Designing a minibinder for mannitol-specific enzyme IIA

The target is the mannitol-specific enzyme IIA component of the bacterial phosphotransferase system, which couples sugar uptake to phosphorylation.

Target sequence: MAILSSETIRLGASAASKQEAIQQAGALLVASGCVAANYVDGMLKREQVISTYLGNGVAIPHGQHENMADVIRTGIAVVQFPAGVEWEPGELAYLVIGIAANADEHVGVLANLAEVIEDEAIVQQLAQTSDPSQILEQLGRAREEEAYDEERHHAGA

Starting binder, 63 residues: REEIEEKIKELWLKFDTGFIILFRLIRRTTDPELREELKERLREFMSEAKEKFRELMEMEKRQ

The predicted pose of the binder on its target:
């Protein structure tokens, strides 16, 4: 389950390299209490295994399995780069989504993100918005309602 | 214990890299029928991975 709050959204950022962009996303995860500081180095190392660029302006930097000990709680950070950050040769990232999650929660976080970022029009909208609530609404969807629905569905059985 | 953790690490690597590769393929595919087939494969891939992780994590907790 993806967890996003206004504290982990940054609009209008700039970075000279994908390493700098990863560090910015990681810093939000650290500041919000999602990860220990060493997780950010893990994110940088993970990027070298296979790039986390998903295409059409989105990258999802995150740690490796070895970095799970540094995850304190599941969460994501979204940093918007309106001018883009070169992630692959000739490919720009405008939304850099840092992910903190353990093994099984990682799958759920990616599933929720995939539903949103498959829509190229939504990605373009979020890449250009100056309203952080649009980021929260689209990428933070279902996190609190799932917990609420779980309690109500218990009564139905 | 060490065997279960190694299985989790191996599954994580396969899932992590497989997700990125398949997602990129979907976004590069312009044929609508093929794109939908690939999306279904992604859903299946994620569902299988989620179940396997749950199983291994449960075994780790009992051990």
């Amino acid at each position: 389950m993806a967890i996003l709050s206004s504290e982990t959204i940054r609009l209008g950022a700039s970075a000279a390299s994908k390493q700098e962009a990863i560090q910015q996303a990681g810093a939000l995860l650290v500041a919000s209490g999602c990860v220990a500081a060493n997780y950010v180095d893990g994110m940088l190392k993970r990027e070298q295994v296979i790039s986390t660029y998903l295409g059409n302006g989105v990258a999802i930097p995150h740690g490796q399995h070895e970095n799970m000990a540094d995850v304190i709680r599941t969460g994501i950070a979204v940093v918007q780069f309106p001018a883009g950050v070169e992630w692959e040769p000739g490919e720009l990232a405008y939304l850099v989504i840092g992910i903190a999650a353990n093994a099984d929660e990682h799958v759920g976080v990616l599933a929720n993100l995939a539903e949103v970022i498959e829509d190229e029009a939504i990605v373009q909208q979020l890449a250009q918005t100056s309203d952080p609530s649009q980021i929260l609404e689209q990428l933070g969807r279902a996190r609190e309602e799932e917990a609420y629905d779980e309690e109500r569905h218990h009564a139905g059985a | 214990r060490e065997e279960i953790e190694e299985k989790i690490k191996e599954l994580w690597l396969k899932f992590d890299t497989g997700f990125i590769i398949l997602f990129r393929l979907i976004r590069r595919t312009t044929d609508p029928e093929l794109r939908e087939e690939l999306k279904e494969r992604l859903r299946e891939f994620m569902s299988e991975a989620k179940e396997k992780f749950r199983e291994l994590m449960e075994m780790e907790k009992r051990q």

The site combines target loops, which carry I50, L54 and H62, with a helical stretch from A103 to E118. The binder meets it with two helices. All structures and binding effects here come from computation, and none from measurement. Each variant is compared with the template, the leading design at that point, and all mutations are in the binder.

1. Are F15->Y and K50->N together predicted to favour binding or disfavour it? They disfavour it. In the template, F15 rests against the target's H106, V107 and L110, and K50 lies on V107. Y15 keeps no lasting contact, and N50 only grazes target D104 and V107. A hydroxyl may suit this largely nonpolar patch poorly, and asparagine may be too short, but the two effects cannot be separated. The template stays.

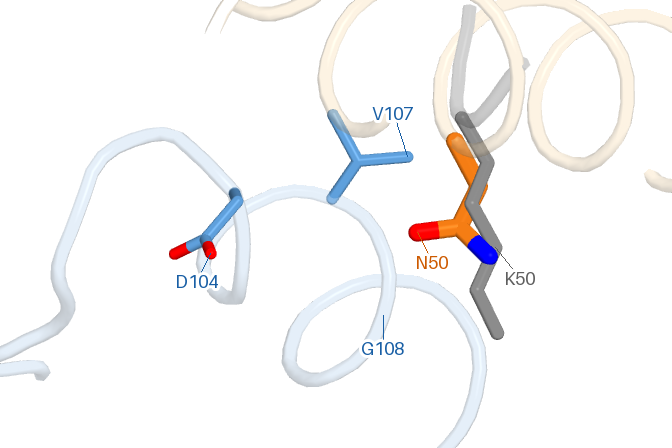
K50->N near target D104, V107 and G108, with the old side chain gray, the new one orange and target residues blue. Each close-up shows one of several predicted models, with close polar atoms joined by dashes; the text goes by what most predictions agree on, which may be fewer bonds.

2. Should K50->Q go into the affinity-maturation round? It is optional; predicted binding seems unaffected. Glutamine lies against target V107 as lysine does, which suggests that this contact depends on the side chain's carbon atoms more than on its charge. The template keeps K50.

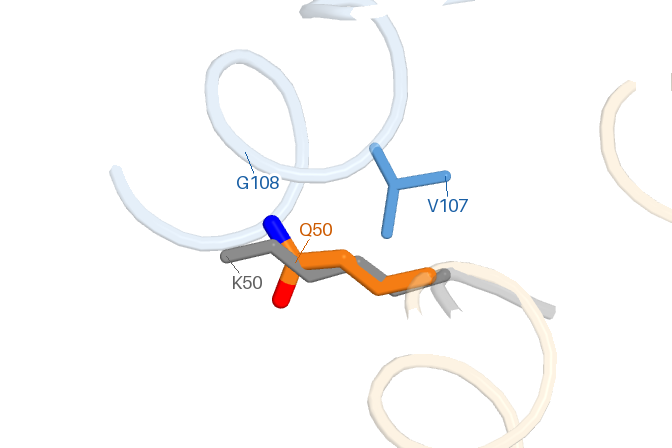
K50->Q beside target V107 and G108.

3. For the variant with R24->I and R54->L, which way does predicted binding move? Sharply downward. R24 hydrogen-bonds to the backbone of target S51 and Y53, leans on L54 and forms a salt bridge with E88, whereas I24 merely brushes Y53 and L54. L54 of the binder still touches target D104 but cannot replace arginine's salt bridge to it. Losing polar anchors on both helices plausibly explains the drop, and neither mutation is kept.

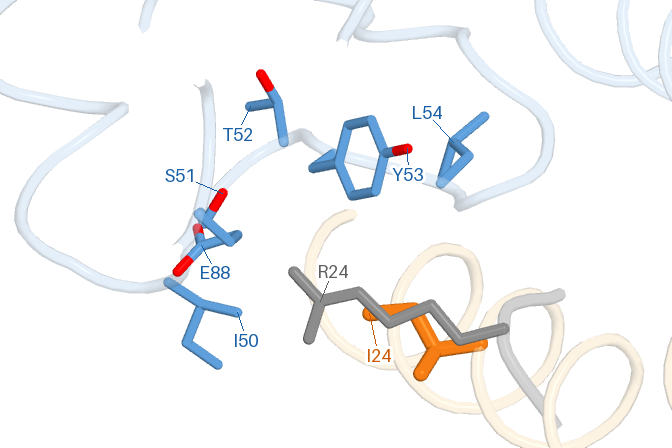
R24->I beside the target loop from I50 to L54, and E88.

4. Does E51->R favour binding or disfavour it in the model? Neither, it seems. Neither glutamate nor arginine makes a stable contact with the target here, so the reversed charge has no evident partner to attract or repel. E51 remains.

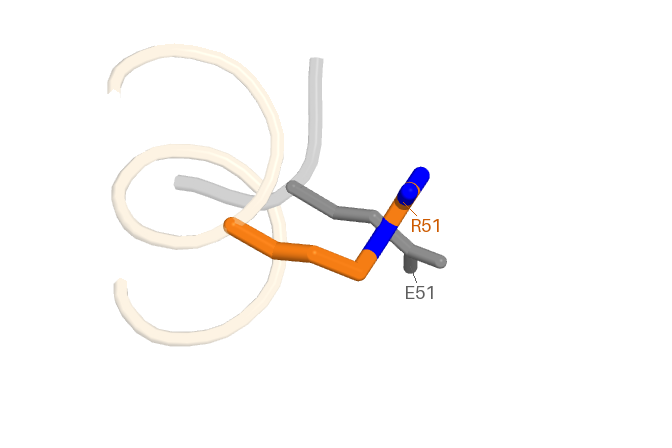
E51->R, with no target residue near enough to be drawn.

5. Should F23->R be taken forward for affinity maturation? No; it is predicted to undermine binding. F23 sits among the target's L54, A114, I117 and E118. Arginine still reaches L54 and I117 and forms a salt bridge with E118, but it loses A114. The ion pair apparently does not repay the loss of a broad ring in a mostly hydrophobic spot.

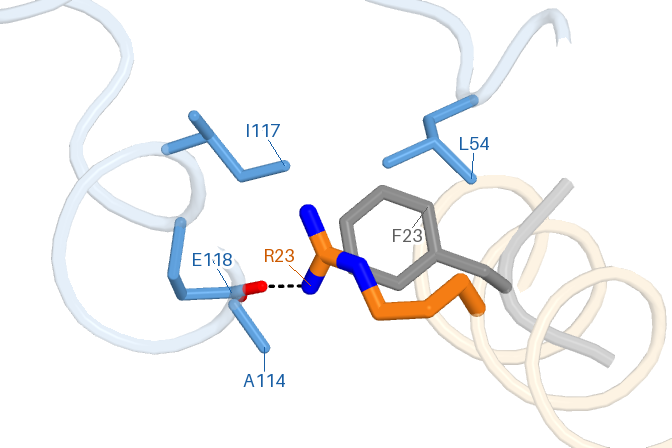
F23->R among target L54, A114, I117 and E118.

6. In which direction, if any, does I8->F shift computed binding? There is no clear shift. Both side chains lie against target H65. Elsewhere, binder E5 gains a hydrogen bond to H65 and R27 gains one to the backbone of target E118, while W12 loses touch with target A103. The larger ring brings no evident net benefit, so I8 stays.

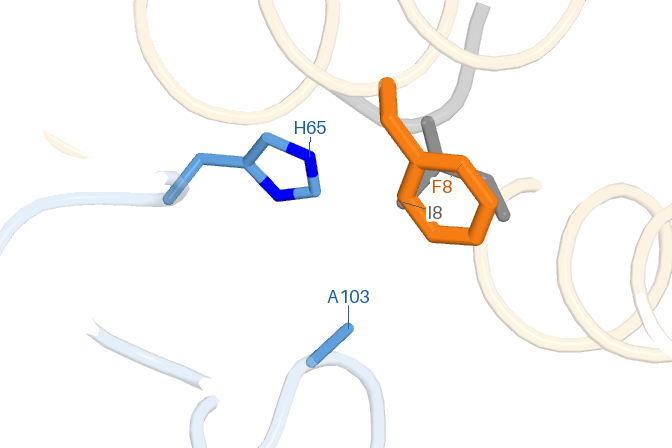
I8->F with target H65 and A103.

7. Is the pairing of F15->I and D16->S expected to favour binding or disfavour it? It strongly disfavours it. Of the target residues that F15 covers, isoleucine keeps V107 and loses H106 and L110. D16 forms a salt bridge with target R46 and a hydrogen bond with H62. Serine offers R46 only an uncharged hydrogen bond, and touches H62 without bonding to it. Either loss could be costly, and the pair is discarded.

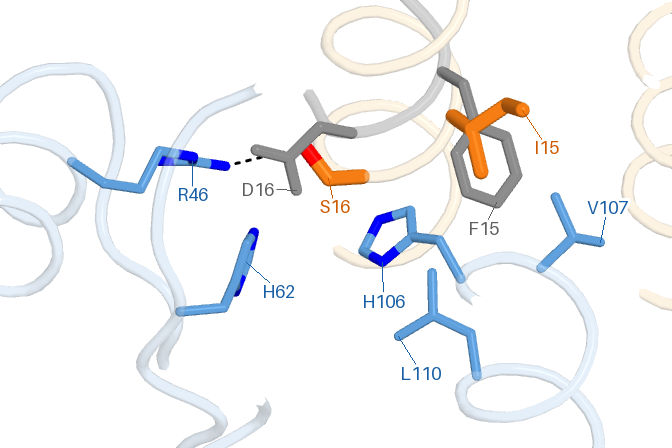
F15->I and D16->S facing target R46, H62, H106, V107 and L110.

8. Do K9->H and K50->V belong in the affinity-maturation round? No; they seem to undermine predicted binding severely. H9 still touches target H65 and V50 still touches target V107, so the contacts do not explain the result. Valine is a poor helix former and the pair removes positive charge, but these are only possible causes. Both lysines stay.

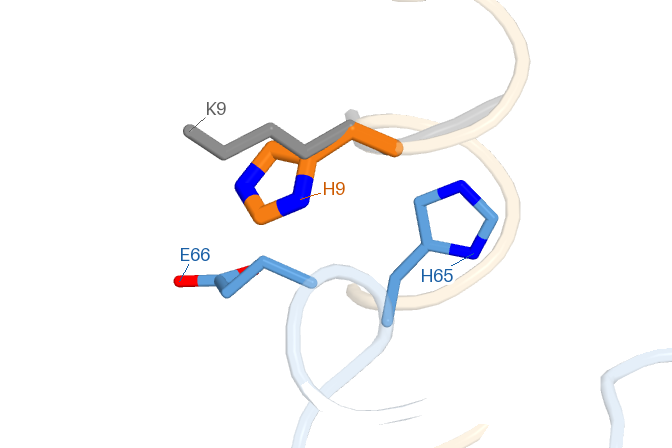
K9->H near target H65 and E66.

9. What is the direction of any predicted change in binding for the F19->L variant? Downward: binding deteriorates. F19 spans the target's L54, I60, L110 and A114, linking the loops to the helical stretch, while leucine reaches only L110. Binder I8, W12 and F15 also lose contacts, and a new salt bridge from binder R43 to target E118 does not make up for it. Hydrophobicity alone seems insufficient without the ring's size and shape, so F19 is retained.

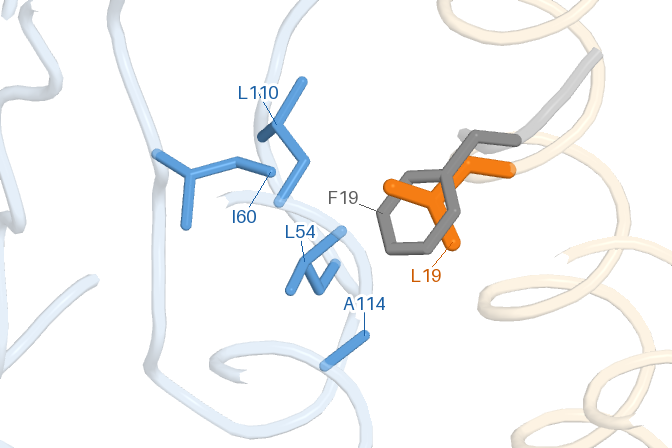
F19->L among target L54, I60, L110 and A114.

10. Is R27->K predicted to help binding or hinder it? Neither, it seems. Lysine preserves arginine's contact with target N56, and adds a hydrogen bond to the backbone of E118 and a salt bridge with E120. Such bonds may be worth little where they compete with water. The template keeps R27.

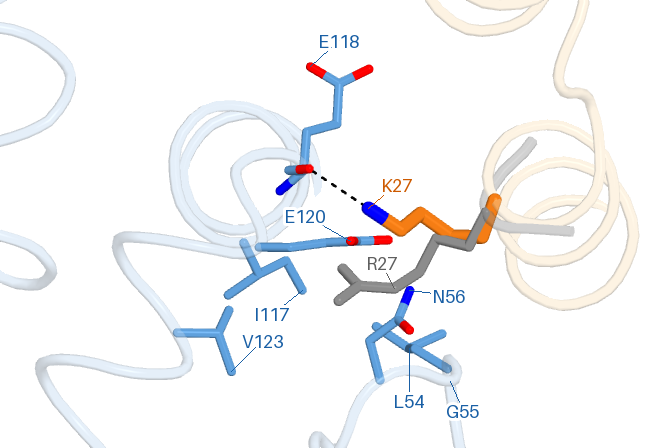
R27->K near target N56, E118 and E120.

11. Should W12->Y and K39->F enter the affinity-maturation round? Yes; together they seem to boost predicted binding. Tyrosine gives up tryptophan's contacts with target H62 and M68, keeps Q64, H65, A103 and H106, and hydrogen-bonds to the backbone of G63. K39 touches only target E118, whereas F39 spreads across A114, E115 and E118. Binder R35 also gains a salt bridge with E118. The backbone bond and the wider nonpolar cover may each help, though neither mutation is tested alone. This variant becomes the template.

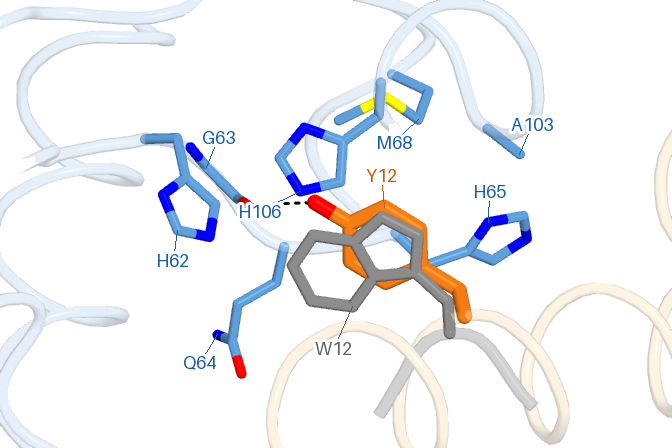
W12->Y beside target H62 to H65, M68, A103 and H106.

12. With M46->D and M57->I, where does computed binding go? Steeply downward. M46 rests on target A111. Aspartate instead lies by V107 and G108 and hydrogen-bonds to the G108 backbone, while binder F15 loses its hold on target H106, V107 and L110. I57 hardly reaches target D104, which M57 touches. A charge beside the hydrophobic patch may disturb its packing, but position 57 could share the blame. Both methionines stay.

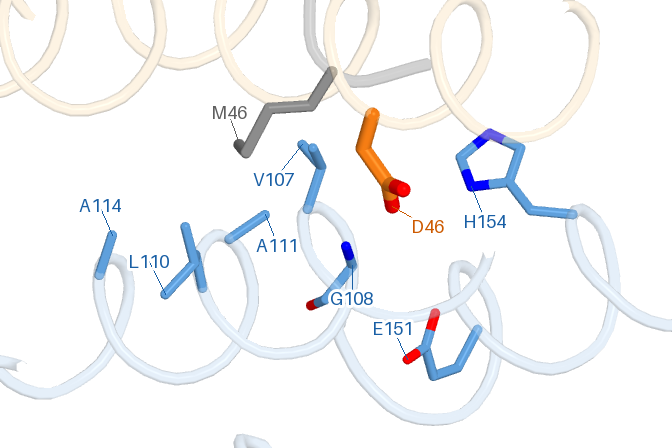
M46->D near target V107, G108, L110, A111 and A114.

13. Does the model have R27->M favouring binding or disfavouring it? Favouring it. In the current template, R27 touches target N56, hydrogen-bonds to the backbone of E118 and forms a salt bridge with E120. Methionine gives up those bonds and settles against N56 and E118. As lysine's extra bonds bring no gain either, a flexible nonpolar side chain may suit this spot better, perhaps because it sheds water more easily. M27 joins Y12 and F39 in the template.

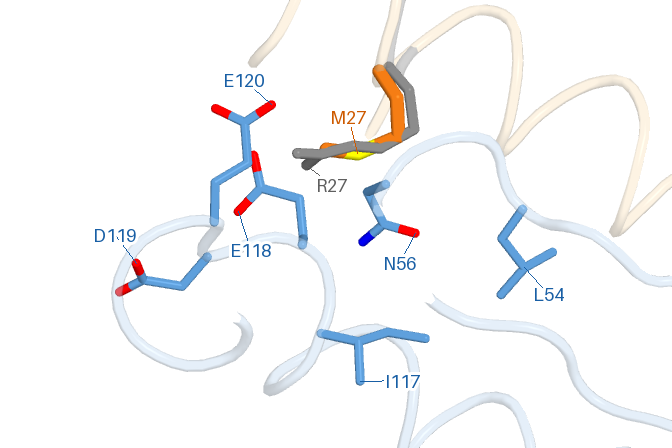
R27->M near target N56, E118 and E120.

14. Should E51->R go into affinity maturation on this updated template? It is optional; modelled binding seems unaffected. As before, neither side chain holds on to the target, so the position appears to lie outside the working interface. E51 is left in place.

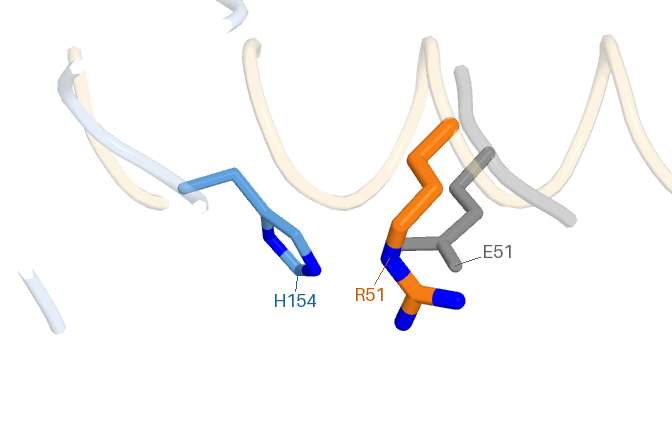
E51->R with target H154.

15. For R24->M combined with F39->Y, what is the predicted direction of change? Downward, by a large margin. Methionine still leans on target L54 but cannot make arginine's hydrogen bonds to the backbone of S51 and Y53. Y39 keeps the ring's contacts with target A114, E115 and E118 and adds a hydrogen bond to the E115 backbone. Binder R54 also loses its salt bridge with target D104. Removing R24 is the likelier cause, in line with variant 3, although it is never changed alone. The template stands.

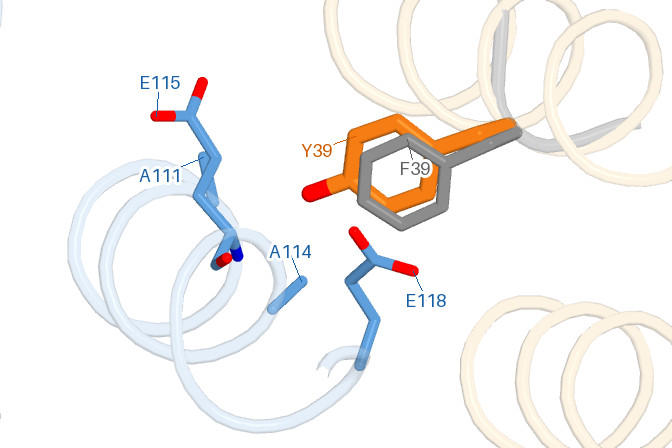
F39->Y against target A111, A114, E115 and E118.

16. Is R54->N expected to favour binding or disfavour it? Neither, it seems. Asparagine loses the salt bridge with target D104 and makes only glancing contact with it. That bridge therefore looks dispensable, which again points towards R24 as the more important arginine in variant 3. The template keeps R54.

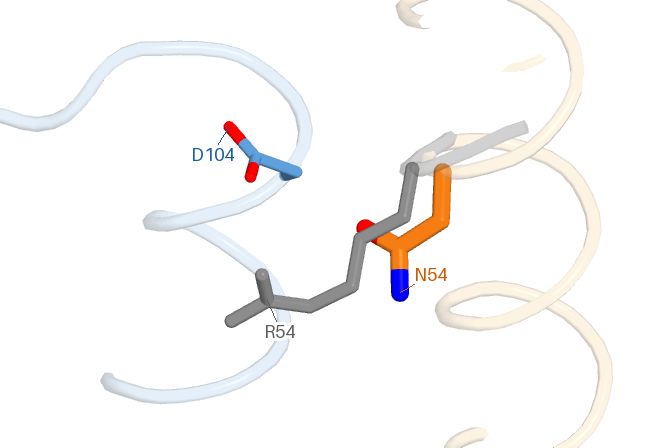
R54->N beside target D104.

The best design overall is variant 13, carrying W12->Y, R27->M and K39->F. It is predicted to bind far better than the starting binder, and its interface is modelled with confidence.

Final sequence: REEIEEKIKELYLKFDTGFIILFRLIMRTTDPELREELFERLREFMSEAKEKFRELMEMEKRQ

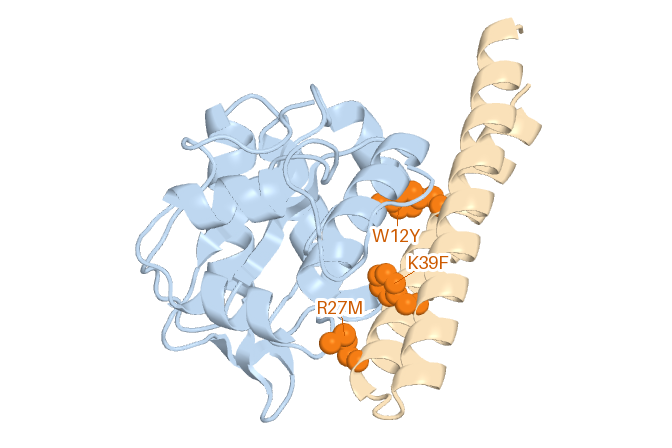
The final complex, with the target pale blue, the binder pale orange and side chains that differ from the start as orange spheres.

The predictions favour an aromatic core on the binder's first helix. F19 and F23 cover the hydrophobic surface formed by target L54, I60, L110, A114 and I117, and each has direct support from a single mutation. F15 extends this core over target H106 and V107. Around it, the predictions favour polar groups with well-placed partners: D16 for target R46 and H62, R24 for the backbone of S51 and Y53, and Y12 for the backbone of G63. Near target E118, they favour the nonpolar M27 and F39. The evidence for positions 12, 15, 16, 24 and 39 comes only from paired mutations.

Binder positions 8, 51 and 54 tolerate the replacements tried, and position 50 accepts glutamine, although variants with shorter side chains there fare worse. The predictions argue against shrinking the core rings, placing a charge at position 23 or probably 46, and stripping the polar groups from positions 16 and 24. On this target, an added salt bridge is not in itself a sign of better predicted binding.